Researcher: Which surface of the target, archaeal A-type ATP synthase subunit F, does our nanobody cover?

The target sequence is MEIAVIGSQDFIVGFRLAGIRKVHETTSETIQDRIIQILESEDIGILVINMKEMERLPSALRERLEESSSPVVIPVGTEEGDMRDKVRRAIGVDLYKGA

The starting nanobody is QVQLVESGGGLVQAGGSLRLSCAASGFTDSIKAMAWFRRAPGKEREFVAAILLRLRLTFYTDSVKGRFTISRDHAKNTVSLQMNSLRPEDTAVYYCAASRSAIGPDNLEAYDYWGQGTRVTVSA

Predicted starting complex, target first:
């Protein structure tokens, strides 16, 4: 079971440096397709996504992500505090430690 | 090869309803998405609705949201488009499309197979 992270370059860079393998830069034009790809995958257990980008998705897709248990979807804000600390609390691992 | 056959088109007064159906036959095991597109006279094809078959996610263009419903029938590779509260601007040839990919459900270029179309005319 793997972790996937999607978002803008600024959002994802810390996760990439922490060694997460499935880190994907997305734009407003590509994020929907990437989410569909992740939902079609059976090996992603956790999806980390920027909270603002999740709120802007079409409602059917947003609601599906809110209900999902495989993957479990973790929306994360990027504008306040230490994003590293918020992710650690959500998934119990300091992903930046290996950077 | 996959063949798509649409049915259910016709003439209807504004405010009325129609149900379109699309049956896929042939080598259908790889189909992951089905959709409806439409072409009004003098215009290019535009997206109407799509359904991802495994995930059962549905997508709609804004102008039909709340009026049209795409659904999967009991038959494995048959989808329907229930069209309610029809307006004259819904007049078009409606095309069924199918894709071997779930990606880009509203993107015309994502669809590998196309039906010949069924005409829907909505009179004032």

Modeller: A mostly helical patch, where the target's hydrophobic Ile36, Leu39 and Leu61 lie among polar Gln32, Asp33, Gln37, Glu40 and Arg64. The binder reaches it with its CDR2 and CDR3 loops. Numbering is sequential along each chain, with no antibody scheme. All structures and binding outcomes here are computed, not measured. Each step applies one or more swaps to the parent, the best design so far.

Researcher: In CDR2, binder Leu55 rests against target Leu39, Glu40 and Arg64, with a backbone hydrogen bond to Arg64. Is L55D tolerated without loss of predicted affinity?

Modeller: No, predicted affinity falls sharply, so the parent stays. No reliable bound arrangement emerges. Aspartate probably costs so much because it removes hydrophobic contact and puts a negative charge beside target Glu40.

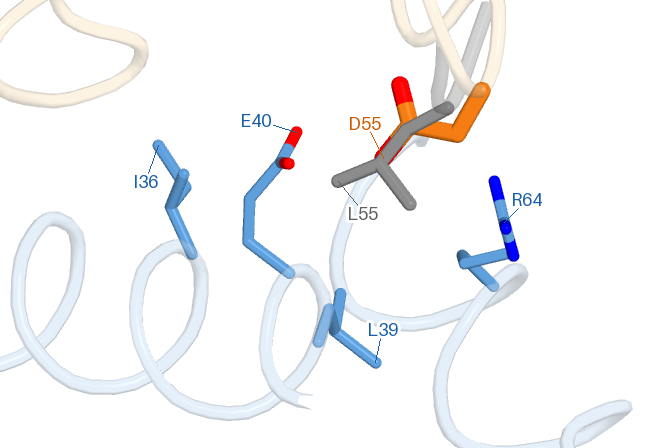
L55D overlaid on the parent's pose, with the old side chain gray, the new one orange, and target Ile36, Leu39, Glu40 and Arg64 blue. These views use one predicted model apiece and draw its polar contacts as dashes; some don't hold up in repeat predictions, and the text doesn't count them.

Researcher: Binder Arg54 in CDR2 hydrogen-bonds to the backbone of target Leu39 and Glu40 and forms a salt bridge with Glu40. CDR3's Asp106 grazes target Gln32. Quick check on R54F/D106S: gain, loss, or wash?

Modeller: A predicted loss. Neither new residue keeps a steady contact, although binder Lys32 now pairs with target Glu40. Phenylalanine cannot supply arginine's polar bonds, a plausible cause, but the swaps are not separated.

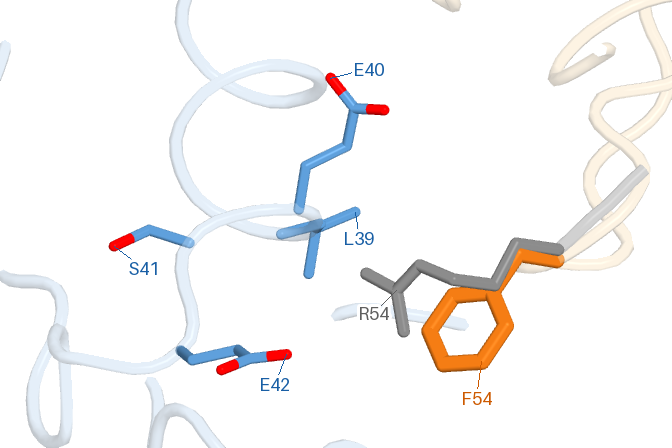
R54F beside target Leu39, Glu40 and Glu42.

Researcher: Binder Leu55 covers target Leu39, Glu40 and Arg64, and its CDR2 neighbor Leu57 lies on target Leu61 and Arg64. Tell me whether L55V/L57V gains or loses predicted affinity.

Modeller: It loses predicted affinity. Both valines still reach the target, but binder Pro105 leaves target Ile36, and binder Arg56 approaches the likewise positive target Arg64. The shorter side chains may seat the loops less favorably.

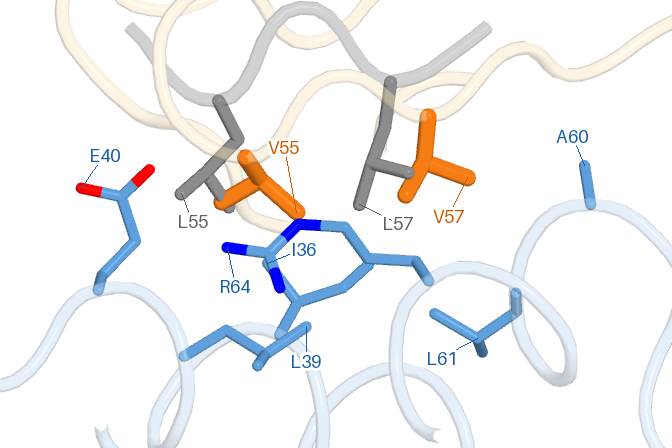
L55V/L57V near target Leu39, Glu40, Leu61 and Arg64.

Researcher: Binder Arg54 and CDR3's Ala102 both meet target Glu40, while CDR3's Pro105 sits on target Ile36. Is R54P/A102N/P105K predicted to improve on the parent?

Modeller: No, it is predicted to be far worse, with no dependable placement. Proline cannot make arginine's bonds and may distort CDR2, while lysine seems ill suited to target Ile36. Any of the swaps could contribute.

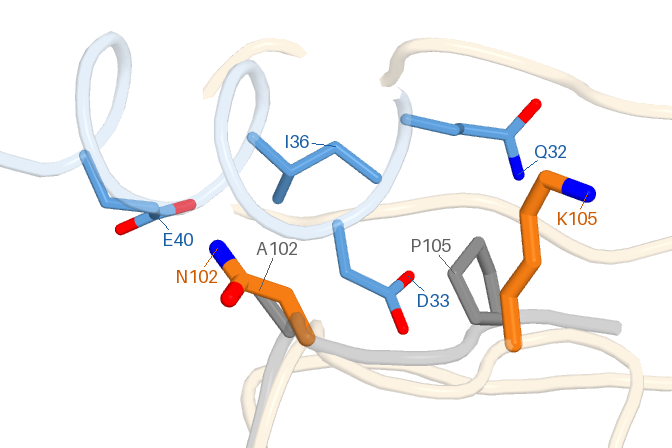
A102N/P105K overlaid on the parent's pose, near target Asp33, Ile36 and Glu40.

Researcher: Binder Thr58 in CDR2 just brushes target Ala60, and binder Ala102 leans on target Glu40. Is T58M/A102P tolerated without loss of computed affinity?

Modeller: Yes, and predicted affinity even improves, making this the parent. Binder Met58 remains marginal, while Pro102 touches target Ile36 as well as Glu40. Its ring may add hydrophobic contact and stiffen CDR3, though the gain belongs to the pair.

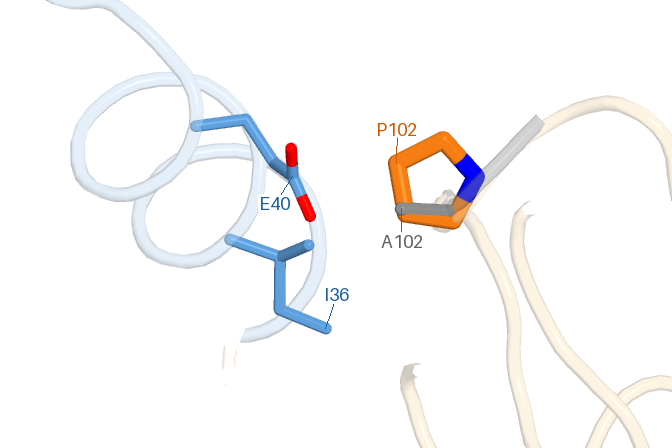
A102P with target Ile36 and Glu40.

Researcher: In this parent, binder Leu55 lies against target Leu39 and Glu40 and keeps its backbone bond to Arg64. Is L55Q a gain, loss, or wash?

Modeller: A large predicted loss, with no convincing complex. Glutamine is uncharged, so the earlier aspartate result probably reflects more than repulsion. This spot appears to need a hydrophobic side chain.

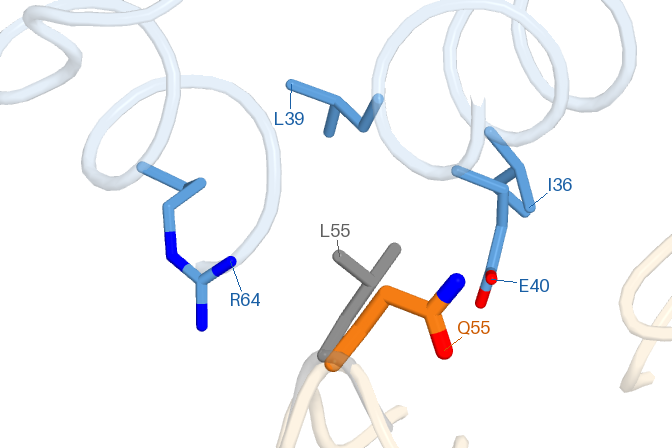
L55Q overlaid on the parent's pose, near target Leu39, Glu40 and Arg64.

Researcher: Binder Pro102 contacts target Ile36 and Glu40, and CDR3's Gly104 makes a backbone hydrogen bond to target Asp33. Does P102K/G104K gain or lose modelled affinity?

Modeller: It loses heavily in the prediction, and its position on the target becomes uncertain. Lysines might seem to complement these acidic residues, but long charged chains probably do not fit where the loop hugs the helix.

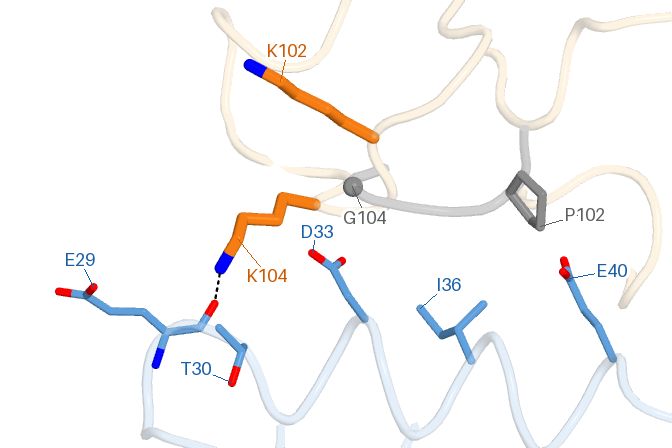
P102K/G104K near target Asp33, Ile36 and Glu40.

Researcher: Binder Lys32 in CDR1 has no stable contact, CDR2's Leu52 rests on target Ile36, and CDR3's Ile103 spans target Asp33, Ile36 and Gln37. Would K32R/L52A/I103L be an improvement on the parent?

Modeller: No, a predicted setback. Binder Arg32 gains a salt bridge to target Glu40 and binder Leu103 keeps isoleucine's partners, but Ala52 loses contact and Arg54 loses its bonds to the target backbone. Trimming binder Leu52 may uncover target Ile36, and the arginines may compete for target Glu40.

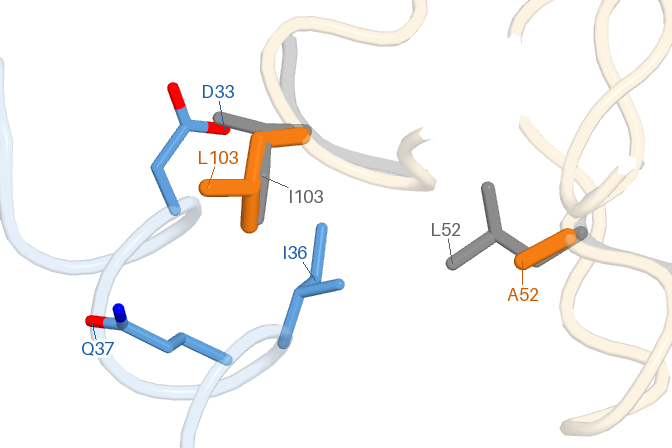
L52A/I103L with target Asp33, Ile36 and Gln37.

Researcher: Binder Leu55 sits against target Leu39 and Glu40, and binder Pro105 against target Ile36. Is L55G/P105L tolerated without loss of predicted affinity?

Modeller: No, predicted affinity drops steeply, and no trustworthy pose remains. Glycine leaves no side chain to cover target Leu39, which fits the other results at binder position 55, although a cost from P105L cannot be excluded.

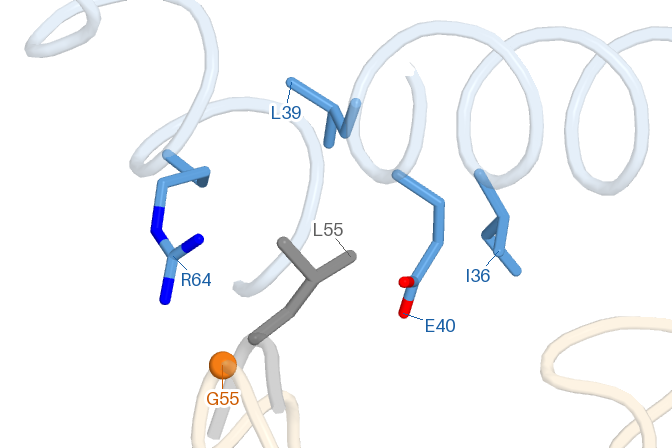
L55G overlaid on the parent's pose, near target Leu39, Glu40 and Arg64.

Researcher: Take binder Leu55 again, on target Leu39 and Glu40, together with binder Ile103, on target Asp33, Ile36 and Gln37. Quick check on L55D/I103V: gain, loss, or wash?

Modeller: A large predicted loss, with the binder no longer clearly placed. L55D alone does the same in the starting design, so it is probably enough to explain this, and we learn little about valine at binder position 103.

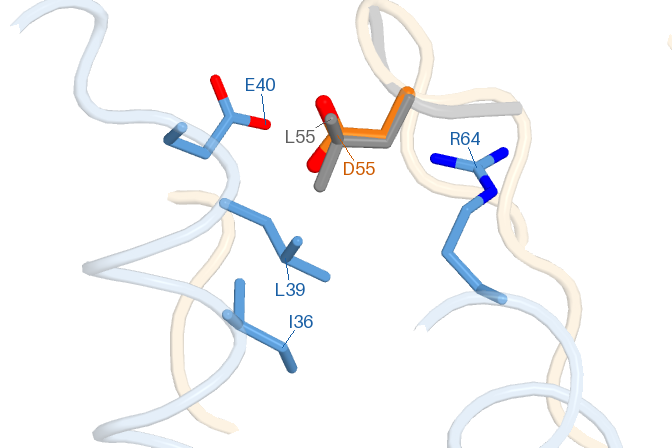
L55D superimposed on the parent's pose, beside target Ile36, Leu39, Glu40 and Arg64.

Researcher: Binder Arg54 holds target Glu40 by charge and the Leu39 and Glu40 backbone by hydrogen bonds. Tell me whether R54K gains or loses computed affinity.

Modeller: Neither; predicted affinity is about unchanged, and the parent keeps arginine. Lysine retains the bond to target Glu40's backbone, gives up the one to Leu39, and forms its salt bridge with target Glu42 instead. Either long, positive side chain seems to suit this acidic edge.

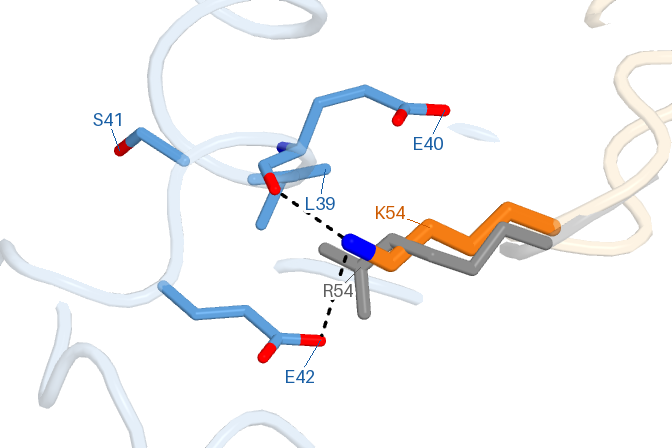
R54K beside target Leu39, Glu40 and Glu42.

Researcher: Binder Ile103 lies across target Asp33, Ile36 and Gln37. Is I103L alone predicted to improve on the parent?

Modeller: Yes, a predicted improvement, and it becomes the parent. Leucine touches the same residues, so the contacts do not explain the gain, though its different branching may fit the helix better. This also suggests that the loss with K32R/L52A/I103L comes from one or both of the other swaps.

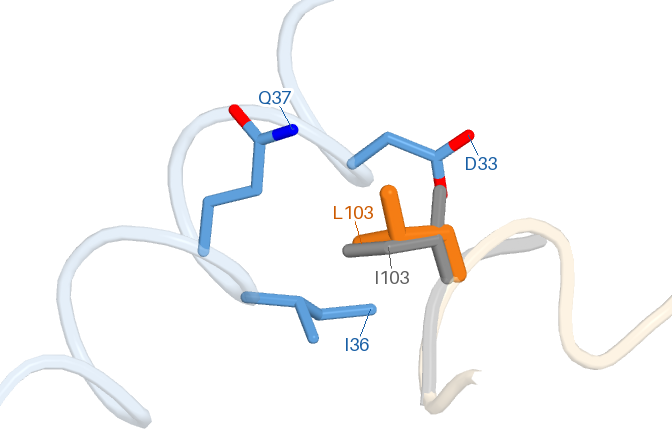
I103L with target Asp33, Ile36 and Gln37.

Researcher: Binder Pro105 still rests on target Ile36. Is P105I tolerated without loss of modelled affinity?

Modeller: Yes, with predicted affinity roughly level, so the parent stays. Binder Ile105 leaves target Ile36 and only skims Gln32, while binder Arg54 gains contact with target Glu42. The proline's contact appears dispensable in this parent.

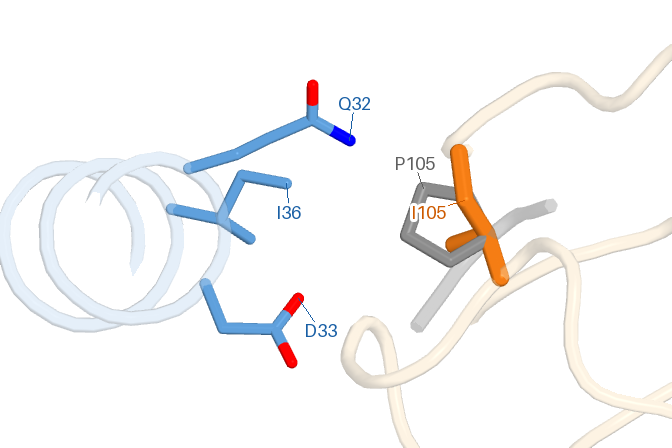
P105I near target Gln32, Asp33 and Ile36.

Researcher: In CDR2, binder Arg56 only grazes target Arg64, and binder Phe59 lies against target Gln32. Is R56Y/F59V a gain, loss, or wash?

Modeller: A large predicted loss. Neither binder Tyr56 nor Val59 holds a lasting contact. Valine is probably too short to replace the aromatic ring against target Gln32, but the swap at binder position 56 may share the cost.

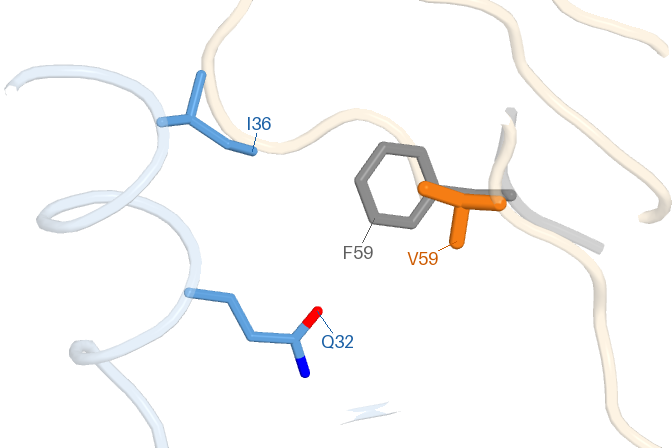
F59V near target Gln32 and Ile36.

Researcher: Binder Arg56 and Met58 lightly touch target Arg64 and Ala60, respectively, and binder Pro105 meets target Ile36. Does R56W/M58E/P105Q gain or lose predicted affinity?

Modeller: It loses a great deal in the prediction. Binder Trp56 finds no stable partner, Glu58 stays at the fringe of target Ala60, and binder Gln105 just brushes target Gln32 and Ile36. These small contact changes do not explain so large a drop. Both variants that replace binder Arg56 fare badly, but neither isolates it.

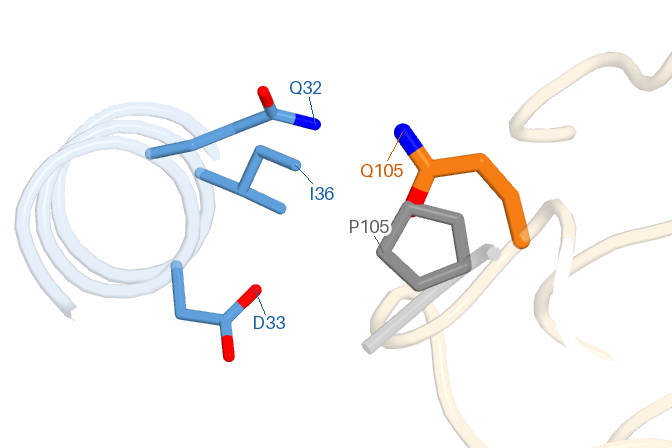
P105Q near target Gln32, Asp33 and Ile36.

Researcher: Along CDR3, binder Pro105 sits on target Ile36, binder Asp106 scarcely reaches target Gln32, and binder Asn107 has no regular partner. Would P105I/D106Y/N107V be an improvement on the parent?

Modeller: Yes, a predicted improvement, and this is now the parent. Binder Tyr106 lies against target Gln32 and hydrogen-bonds to it, and binder Phe59 gains contact with target Pro58. Binder Ile105 is marginal and Val107 stays clear of the target. Since P105I alone is neutral, the tyrosine is a plausible source of the gain, though it is not tested separately.

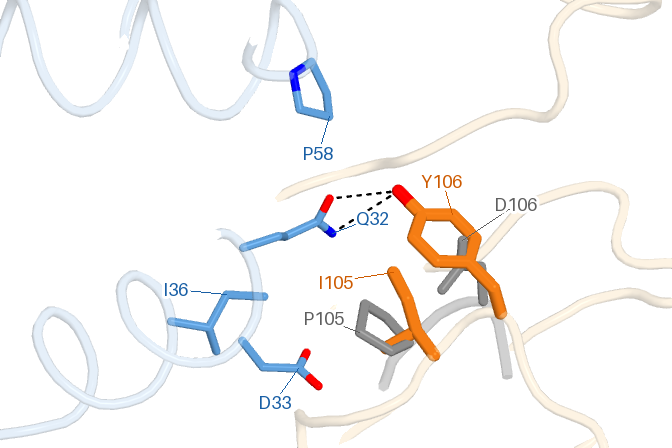
P105I/D106Y with target Gln32, Asp33, Ile36 and Pro58.

Researcher: In CDR2, binder Leu52 covers target Ile36, binder Leu57 meets target Ala60 and Arg64, and binder Phe59 touches target Gln32 and Pro58. Is L52Y/L57Y/F59N tolerated without loss of computed affinity?

Modeller: No, predicted affinity is far lower, and the complex has no reliable arrangement. The tyrosines may be too bulky for the leucine sites, while asparagine gives up a broad hydrophobic face. Their shares cannot be separated.

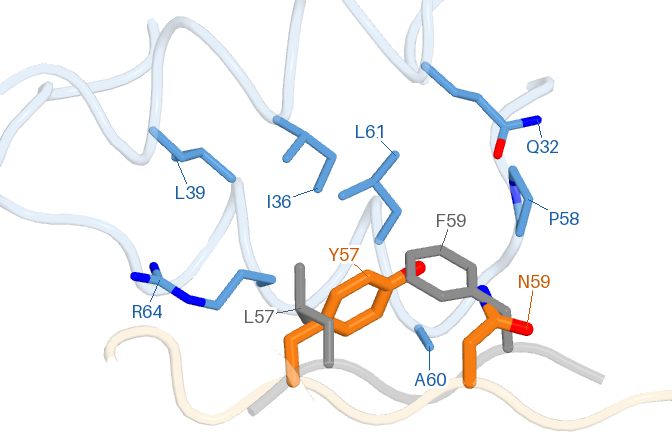
L57Y/F59N near target Gln32, Pro58, Ala60, Leu61 and Arg64.

Researcher: Binder Met58 grazes target Ala60, binder Gly104 bonds through its backbone to target Asp33, and binder Val107 makes no lasting contact. Quick check on M58A/G104S/V107R: gain, loss, or wash?

Modeller: A predicted wash, so the parent stays. Binder Ser104 keeps the backbone bond and adds another hydrogen bond to target Asp33. Binder Ala58 remains marginal and Arg107 finds no partner, suggesting that those positions matter little to the interface.

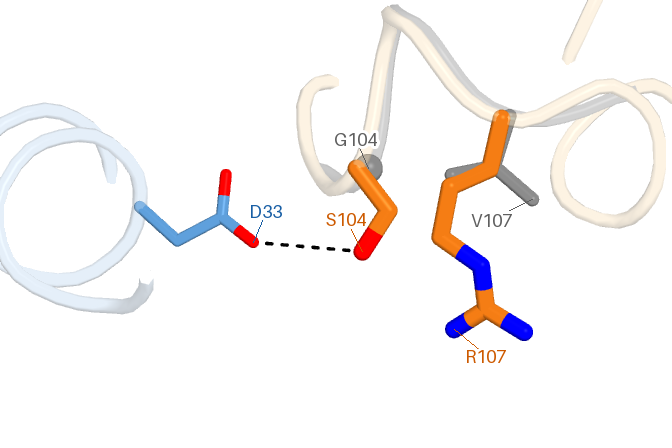
G104S/V107R with target Asp33.

Researcher: Binder Gly104 offers target Asp33 only its backbone. Tell me whether G104S alone gains or loses modelled affinity.

Modeller: Neither; predicted affinity is about the same, and glycine stays. Serine again adds a hydrogen bond to target Asp33. That bond may simply replace ones both groups would otherwise make with water, leaving little net benefit.

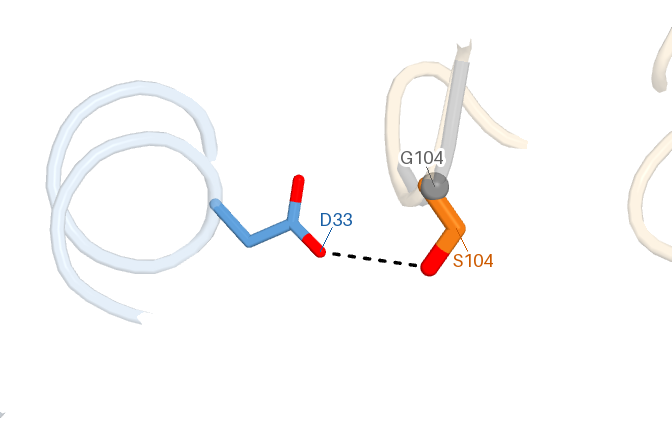
G104S beside target Asp33.

Researcher: Which design comes out best overall?

Modeller: The one carrying T58M/A102P/I103L/P105I/D106Y/N107V. It is predicted to bind far better than the starting nanobody, with a confidently modelled interface.

Its sequence is QVQLVESGGGLVQAGGSLRLSCAASGFTDSIKAMAWFRRAPGKEREFVAAILLRLRLMFYTDSVKGRFTISRDHAKNTVSLQMNSLRPEDTAVYYCAASRSPLGIYVLEAYDYWGQGTRVTVSA

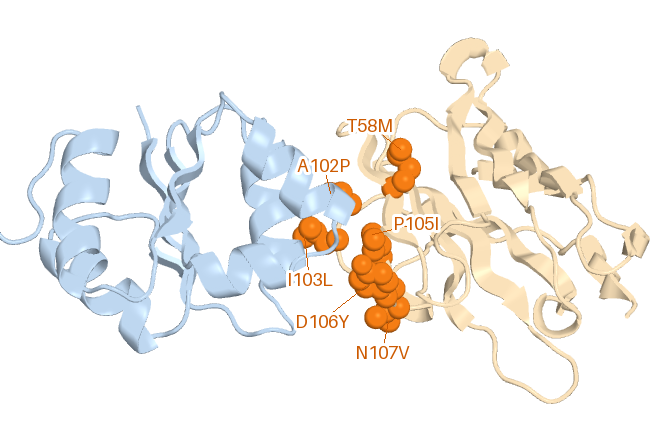
The whole final complex, with the target pale blue, the binder pale orange, and side chains that differ from the start as orange spheres.

Researcher: What does this target want from a binder?

Modeller: The predictions favor hydrophobic cover over the helical patch. Binder Leu52, Pro102 and Leu103 gather around target Ile36, with leucine preferred to isoleucine at binder position 103. Binder Leu55 covers target Leu39, and binder Leu57 lies along target Ala60 and Arg64. The binder's aromatic Phe59 and Tyr106 both meet target Gln32, though their value is inferred from combined swaps.

Around that core, the predictions favor arginine or lysine at binder position 54, facing target Glu40 and Glu42, and a small residue, glycine or serine, at binder position 104, whose backbone bonds to target Asp33. Binder position 105 accepts proline or isoleucine, and positions 58 and 107 allow some variety.

They argue most clearly against a polar or acidic side chain at binder position 55. Combined swaps also counsel against shrinking the CDR2 leucines or Phe59, putting tyrosines at binder positions 52 and 57, replacing binder Arg54 or Arg56 with an aromatic residue, and placing lysines where CDR3 hugs the helix. An added hydrogen bond or salt bridge does not by itself bring a predicted gain.